# Fitting a nanobody to a RelE/ParE family toxin

How does a binder cover a surface that mixes hydrophobic side chains with charges of both signs? Burying the former is favourable, but a charge stripped of water needs a partner. This largely helical site on a RelE/ParE family toxin, from a type II toxin-antitoxin system, poses that problem to a nanobody.

Target: MRVFKTKWFTKAAKSHAIKDSELCQAIEAVTQGKADDLGGGVYKKRLNQNRDRAIILAKGGVNWFYTFLYAKQDMANIDDRELAGFRELAKHYANLADEKITALIKRKELVEICHDCKK

Starting nanobody: EVQLLESGGGEVQPGGSLRLSCAASGFEFDFYRLSWYRQAPGKQREWVSTITLSGDTKYAESVKGRFTISRDNAKNTLYLQMSSLRAEDTAVYYCAREDPSFSSHRFSWGTDVWGQGTLVTVKP

This is the structural model for those sequences.
């Protein structure tokens, strides 16, 4: 299992003072069904003492991507256009080959985290 | 450096066909949604077509059935096959890279890179 942050999530997490350790703990909870399943490989997870919401993409169960971070008051509901966009991303991310992931990390489009999460 | 370079424009008779190409460099091409826009003389730039990350296609009503967008991720190239061309298709055609945007704390798609354009002229 590999866990990543997008460039957008990385910037937002710094602004909200969310540490990678919390993100790694939250992924274990998501794998146990402790997240809102929005369908199409899109999940919503509460973070930062319920002040924030993360949009997490995972299809095929191997790679997990933290993509967007919202404050609770900004994300009262996700509209159909936004959900379609998240599902479009999830479909593509589920099919990324390891070589493409490596290239995206090199260009700083992705940051890999939770290296010590599982052996 | 991120670049989009259009080619394939030219003069064509009404009812004719052209194929536009957009060569991309400096980024992971298959990680982005891509679009064509056009701007006729004296008019605002208008959306023509989009191809999604997964290869799904979308078209403006004015071009449906006449234009086909495609991408070749191995060659980092976006295409627009234009057929049944009309005088109103005369415009500069722009290749565009789309990226997720989080403006106003909401997700949306937005164009973050433009090509310089290629001129298509349909003779009267």
């Amino acid at each position: 299992m590999r866990v990543f942050k997008t460039k957008w999530f990385t910037k937002a997490a710094k602004s909200h003072a969310i540490k990678d350790s919390e993100l790694c703990q939250a992924i274990e909870a998501v794998t146990q069904g402790k997240a809102d399943d929005l369908g199409g490989g899109v999940y919503k997870k509460r973070l930062n003492q319920n002040r924030d919401r993360a949009i997490i993409l995972a299809k095929g169960g191997v790679n997990w991507f933290y993509t967007f971070l919202y404050a609770k008051q900004d994300m009262a509901n996700i509209d159909d256009r936004e959900l379609a966009g998240f599902r479009e991303l999830a479909k593509h991310y589920a099919n990324l080959a390891d070589e493409k992931i490596t290239a995206l990390i090199k260009r700083k489009e992705l940051v890999e985290i939770c290296h010590d999460c599982k052996k | 450096e991120v670049q989009l370079l259009e080619s394939g424009g030219g003069e064509v008779q009404p009812g004719g066909s052209l194929r536009l190409s957009c060569a991309a460099s400096g980024f992971e091409f298959d990680f982005y949604r891509l679009s064509w826009y056009r701007q006729a003389p004296g008019k605002q730039r208008e959306w023509v077509s989009t191809i999604t990350l997964s290869g799904d296609t979308k078209y403006a009503e004015s071009v449906k059935g006449r234009f086909t967008i495609s991408r070749d991720n191995a060659k980092n190239t976006l295409y627009l096959q234009m057929s049944s061309l009309r005088a109103e298709d005369t415009a500069v055609y722009y290749c565009a890279r789309e990226d997720p945007s989080f403006s106003s704390h909401r997700f949306s798609w937005g164009t973050d890179v433009w090509g310089q354009g290629t001129l298509v002229t349909v003779k009267p």

All structures and outcomes here come from comparing computed models, not from measurement. Numbering is sequential along each chain, without an antibody scheme. Each design is made from, and compared with, the best so far, called the reference.

## Arg106Gln

In the binder's CDR3, Arg106 forms salt bridges with target Asp79 and Glu82 and hydrogen-bonds to the backbone of target Asn77. Would you expect Arg106Gln to destabilise the complex?

Yes, it is predicted to, so arginine stays. No reliable pose emerges, but neutral glutamine presumably cannot satisfy this acidic patch.

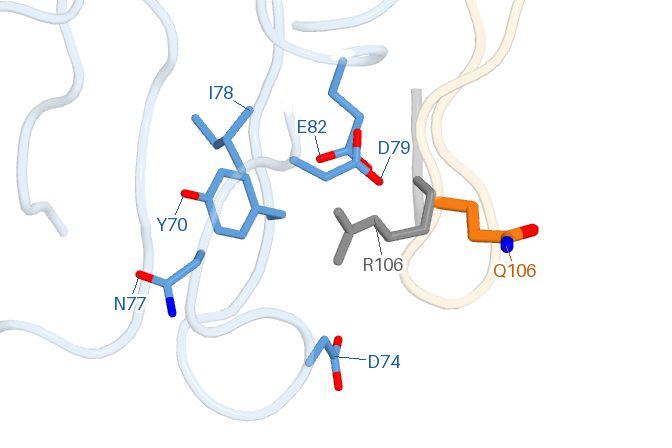
Arg106Gln (old side chain gray, new orange) with target Tyr70, Asp74, Asn77, Ile78, Asp79 and Glu82 (blue). Dashes in these pictures mark polar contacts in a single prediction; the text goes by what most predictions agree on, which may be fewer bonds.

## Ser54Leu

CDR2's Ser54 rests against target Lys91. Is binding preserved, improved or reduced following Ser54Leu?

Improved, by prediction, and this becomes the reference. Leucine contacts target Glu88, Lys91 and His92, while binder Leu53 reaches target Leu89. The larger side chain probably covers the nonpolar portions of these polar helix residues.

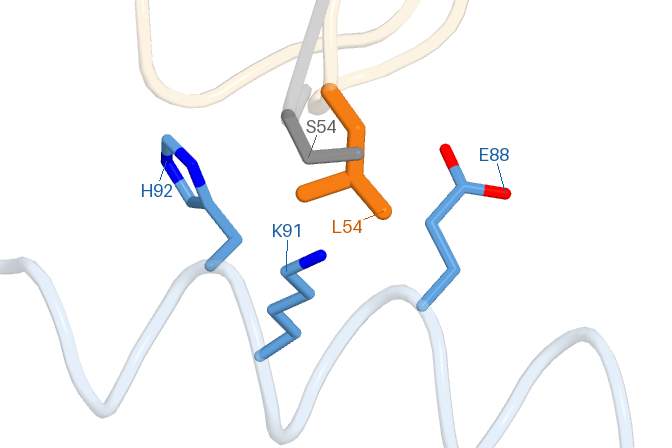
Ser54Leu with target Glu88, Lys91 and His92.

## Leu54Ala and Trp109Phe

Binder Leu54 covers those three helix residues, and CDR3's Trp109 touches target Leu89. Up, down or flat: how do Leu54Ala and Trp109Phe together affect binding?

Far down, as modelled, and neither is kept. The pose is too uncertain to interpret. Both substitutions remove hydrophobic bulk, but their shares of the loss cannot be separated.

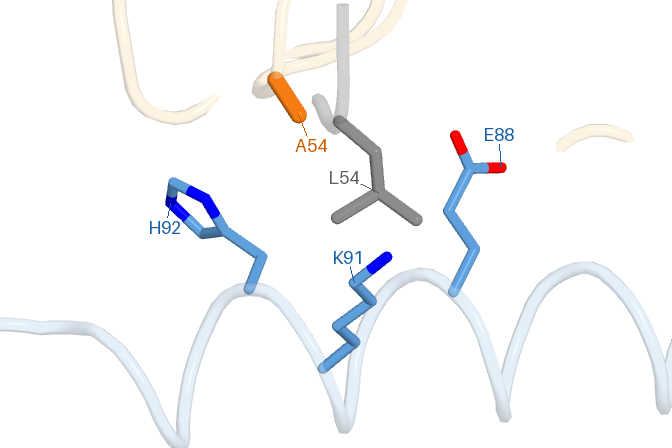
Leu54Ala with target Glu88, Lys91 and His92.

## Asp30Glu

CDR1's Asp30 pairs with target Lys100 and makes a backbone hydrogen bond to target His92. After Asp30Glu, how well does the nanobody bind?

Less well, the prediction suggests, so aspartate stays. Both interactions survive. Binder Phe31 trades target Tyr93 for Lys100, and binder Pro100 gains a backbone hydrogen bond to target Trp8. These contacts do not explain the decline.

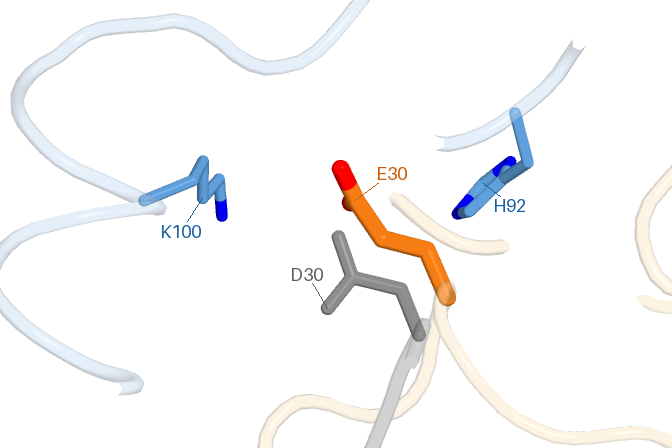
Asp30Glu with target His92 and Lys100.

## Phe31Ile and His105Gly

CDR1's Phe31 lies against target Tyr93, Leu96 and Leu104, and CDR3's His105 against target Asp74. Is Phe31Ile with His105Gly worth making?

Probably, yes. A gain in binding is predicted, and both enter the reference. Ile31 meets target Leu104 and Glu109, while Gly105 only grazes target Asp74 and Met75. Smaller residues may let the loops settle better, though neither substitution can be credited alone.

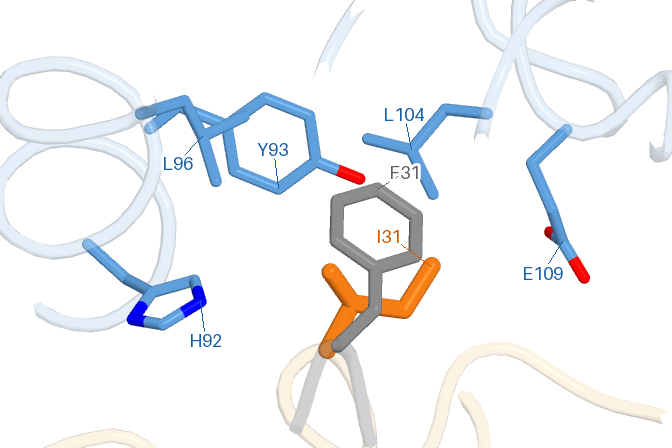
Phe31Ile with target His92, Tyr93, Leu96, Leu104 and Glu109.

## Tyr32Trp

CDR1's Tyr32 hydrogen-bonds to target Lys7 and Glu109. Should Tyr32Trp go into an affinity-maturation round?

No; it seems to undermine predicted binding. Tryptophan merely brushes target Glu109. Binder Ile31 shifts from target Glu109 to His92, and binder Glu28 loses packing against target Leu104 and Arg107. Tyrosine's hydroxyl, both donor and acceptor, probably suits this spot better than a bulkier ring.

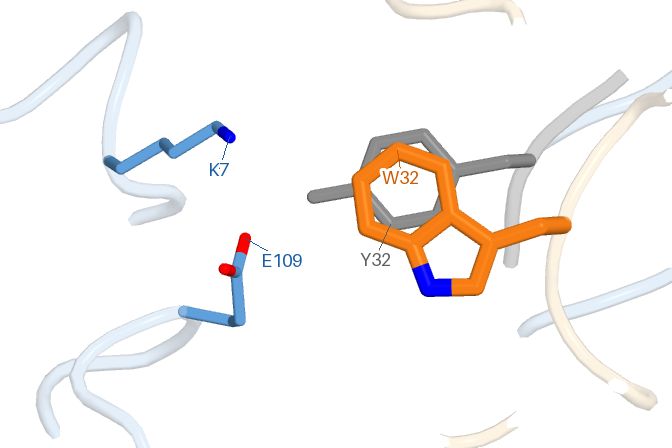
Tyr32Trp with target Lys7 and Glu109.

## Asp30Gly and Asp99Glu

Binder Asp30 engages target His92 and Lys100, while CDR3's Asp99 pairs with target Lys7 and hydrogen-bonds to target Trp8. Would you expect Asp30Gly with Asp99Glu to destabilise the complex?

Yes, severely in the model, and both are dropped. Gly30 retains only its backbone bond to target His92, and Glu99 holds only target Trp8. Binder Arg106 also loses its bonds to target Asn77 and Glu82. The missing salt bridges plausibly explain the fall, but either substitution could be responsible.

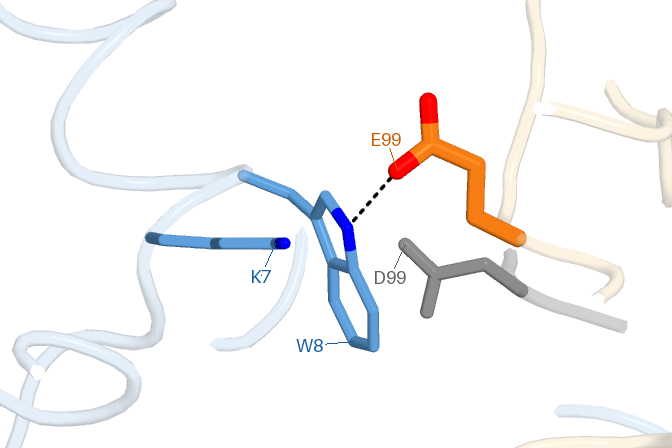
Asp99Glu with target Lys7 and Trp8.

## Phe102Ser

CDR3's Phe102 leans on target Tyr70. Does Phe102Ser preserve, improve or reduce binding?

It improves predicted binding and joins the reference. Serine scarcely reaches target Phe68, and binder Trp109 leaves target Leu89. The contacts offer no explanation, though a small polar residue might be easier for the loop to accommodate.

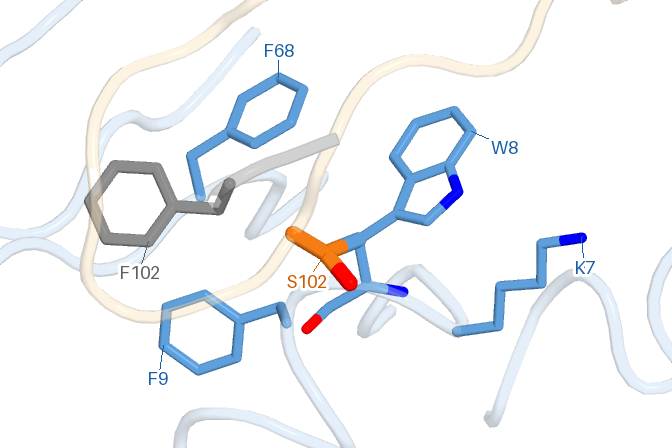
Phe102Ser, with the old binder overlaid on the new pose, beside target Lys7, Trp8, Phe9 and Phe68.

## Arg33Gln

CDR1's Arg33 forms a salt bridge with target Glu88. Up, down or flat: where does Arg33Gln send binding?

Sharply down, by prediction, so arginine stays. Glutamine finds no lasting contact, and binder Leu53 loses its packing and backbone hydrogen bond with target Glu88. Arginine probably both balances that glutamate's charge and positions it for CDR2.

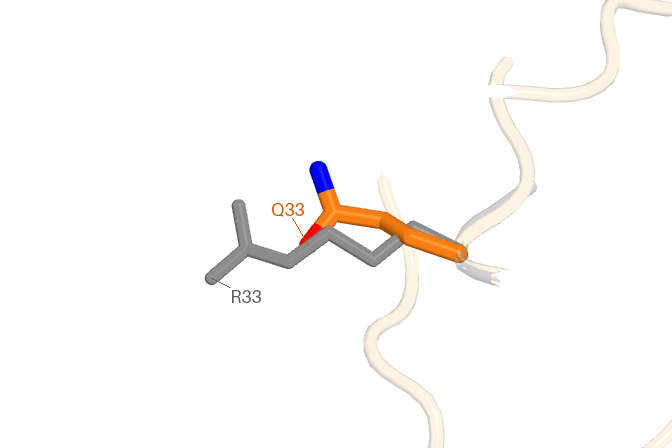
Arg33Gln, with the old binder overlaid on the new pose.

## Glu28Asp

CDR1's Glu28 bridges target Lys100 and Arg107, lying along both and against target Ala103 and Leu104. After Glu28Asp, how well does the nanobody bind?

It is expected to bind less well, and glutamate stays. Aspartate keeps both salt bridges but packs against only target Leu104 and sits near negatively charged target Glu109. Glutamate's extra methylene probably improves packing while avoiding that repulsion.

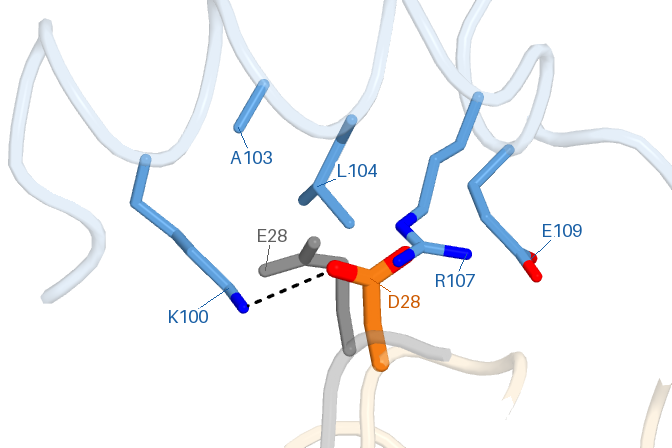
Glu28Asp with target Lys100, Ala103, Leu104, Arg107 and Glu109.

## Arg33Gln and Ser108Gly

Binder Arg33 pairs with target Glu88, whereas CDR3's Ser108 has no consistent target partner. Is Arg33Gln with Ser108Gly worth it?

Probably not; binding is predicted to fall steeply, and neither is kept. Gln33 loses the salt bridge, binder Leu53 again loses its backbone bond, and Gly108 only skims target Glu82. Arg33Gln alone already causes a large loss, which glycine evidently does not rescue.

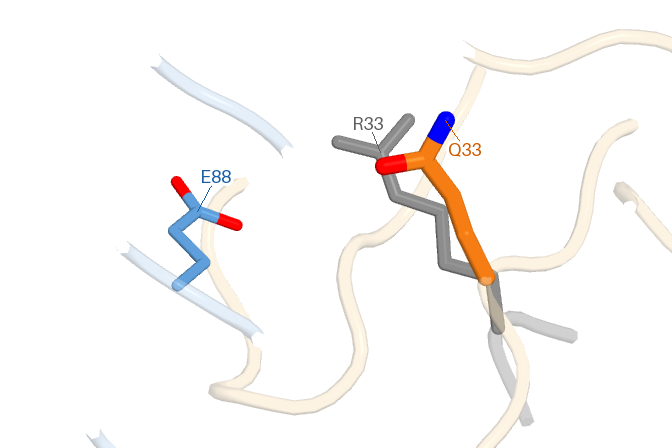
Arg33Gln with target Glu88.

## Asp30Glu on the current reference

Binder Asp30 now packs against target His92 and makes an additional hydrogen bond to it, while still pairing with target Lys100. Should Asp30Glu enter affinity maturation here?

No; predicted binding weakens again. Glutamate touches both target residues but loses the salt bridge and the additional bond. In both backgrounds, the shorter acid seems the better geometric fit.

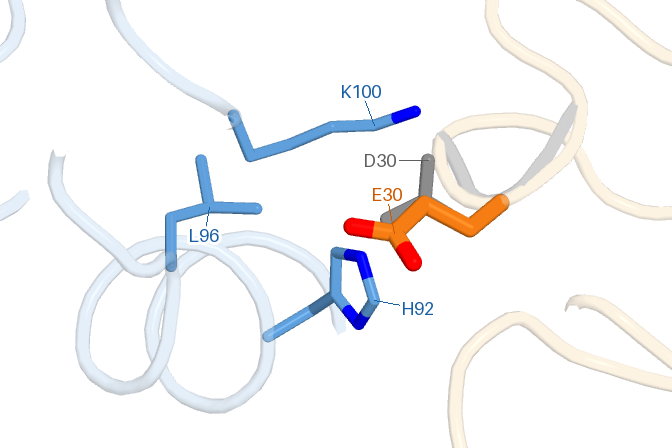
Asp30Glu with target His92, Leu96 and Lys100.

## Asp56Asn

CDR2's Asp56 makes no persistent contact with the target. Would you expect Asp56Asn to destabilise the complex?

Yes, a large destabilisation is predicted, so aspartate stays. Asparagine also lacks a target partner, and binder Trp109 regains target Leu89, leaving the loss unexplained. An effect on loop shape or overall charge is possible.

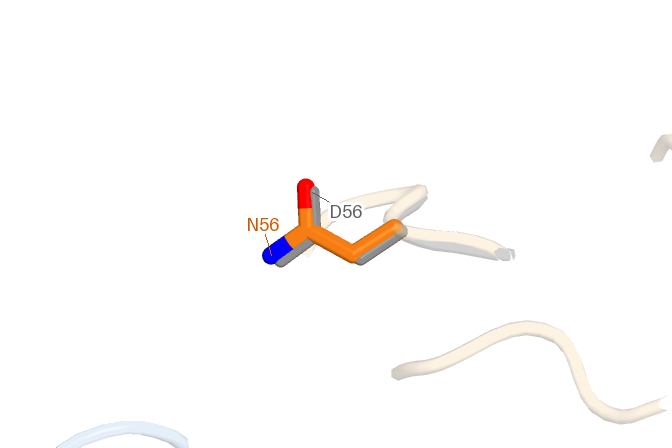
Asp56Asn, with no target residue near enough to draw.

## Gly105Tyr

CDR3's Gly105 now just grazes target Tyr70. Is binding preserved, improved or reduced following Gly105Tyr?

Roughly preserved, as computed, and the reference stands. Tyrosine rests on target Asp74, and binder Ser101 gains packing and a hydrogen bond with target Trp8. The cost of accommodating the ring may offset these contacts.

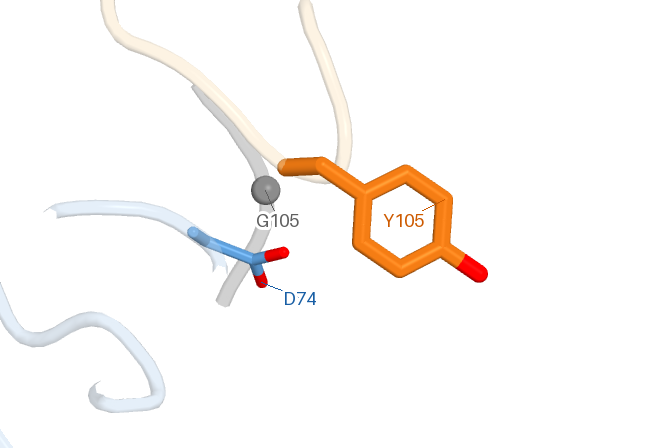
Gly105Tyr with target Asp74.

## Arg97Ser

CDR3's Arg97 sits near another positive charge, target Lys7. Up, down or flat: how does Arg97Ser affect binding?

Far down in the prediction, so arginine stays. Serine makes no stable target contact, and binder Asp30 loses a hydrogen bond to target His92. That hardly explains so large a loss. Arginine may support the base of CDR3, outweighing any repulsion.

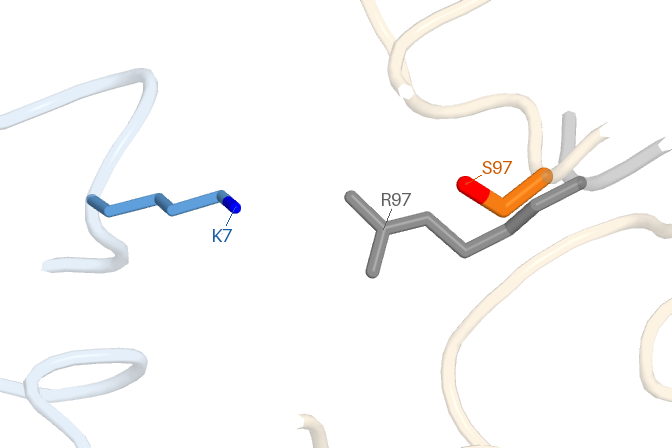
Arg97Ser with target Lys7.

## Glu28Asp and Arg33Gln

Binder Glu28 pairs with target Lys100 and Arg107, and binder Arg33 with target Glu88. After Glu28Asp and Arg33Gln together, how well does the nanobody bind?

Much less well, by prediction, and neither is kept. The pose shifts: Asp28 moves to target His92, Gln33 is unpartnered, and binder Asp30 loses its bonds to target His92 and Lys100. Each substitution is unfavourable alone, and together they probably loosen CDR1's anchoring.

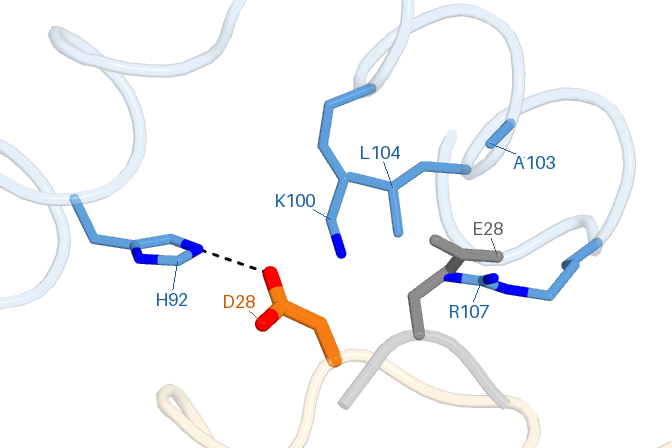
Glu28Asp with target His92, Lys100, Ala103, Leu104 and Arg107.

## What this target wants

The best design carries Ser54Leu, Phe31Ile, His105Gly and Phe102Ser. Its interface is confidently modelled, and its predicted binding is far better than the starting nanobody's.

Final sequence: EVQLLESGGGEVQPGGSLRLSCAASGFEFDIYRLSWYRQAPGKQREWVSTITLLGDTKYAESVKGRFTISRDNAKNTLYLQMSSLRAEDTAVYYCAREDPSSSSGRFSWGTDVWGQGTLVTVKP

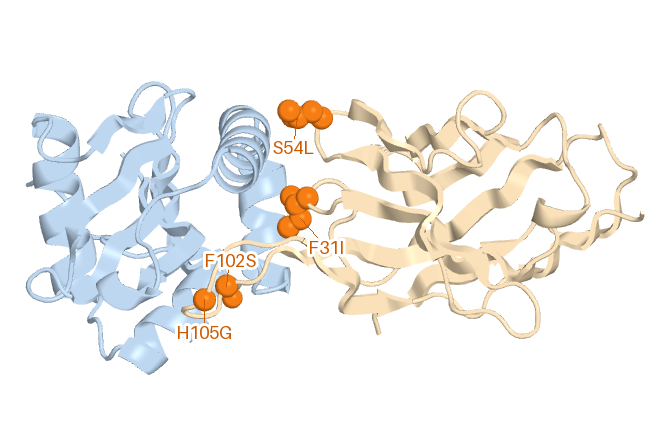
The final complex, with the target pale blue, the binder pale orange and the substituted side chains as orange spheres.

The predictions favour complementary charges of suitable reach: binder Glu28 and Asp30 at target Lys100, with Glu28 also meeting target Arg107; binder Arg33 at target Glu88; and binder Arg106 at target Glu82. Binder Asp99 pairs with target Lys7, though its contribution is not isolated.

Around these charges, the models favour a tyrosine at binder position 32 linking target Lys7 and Glu109, leucine at 54 against the target helix, serine at 102, and Ile31 together with Gly105, where tyrosine is also tolerated. Binder Leu53, Pro100 and Phe107 supply further packing but are untested.

The predictions argue against neutralising the salt bridges, changing the length of the CDR1 acids, or shrinking binder Leu54 and Trp109 together. They also favour keeping binder Asp56 and Arg97, although neither makes an obviously helpful contact with the target.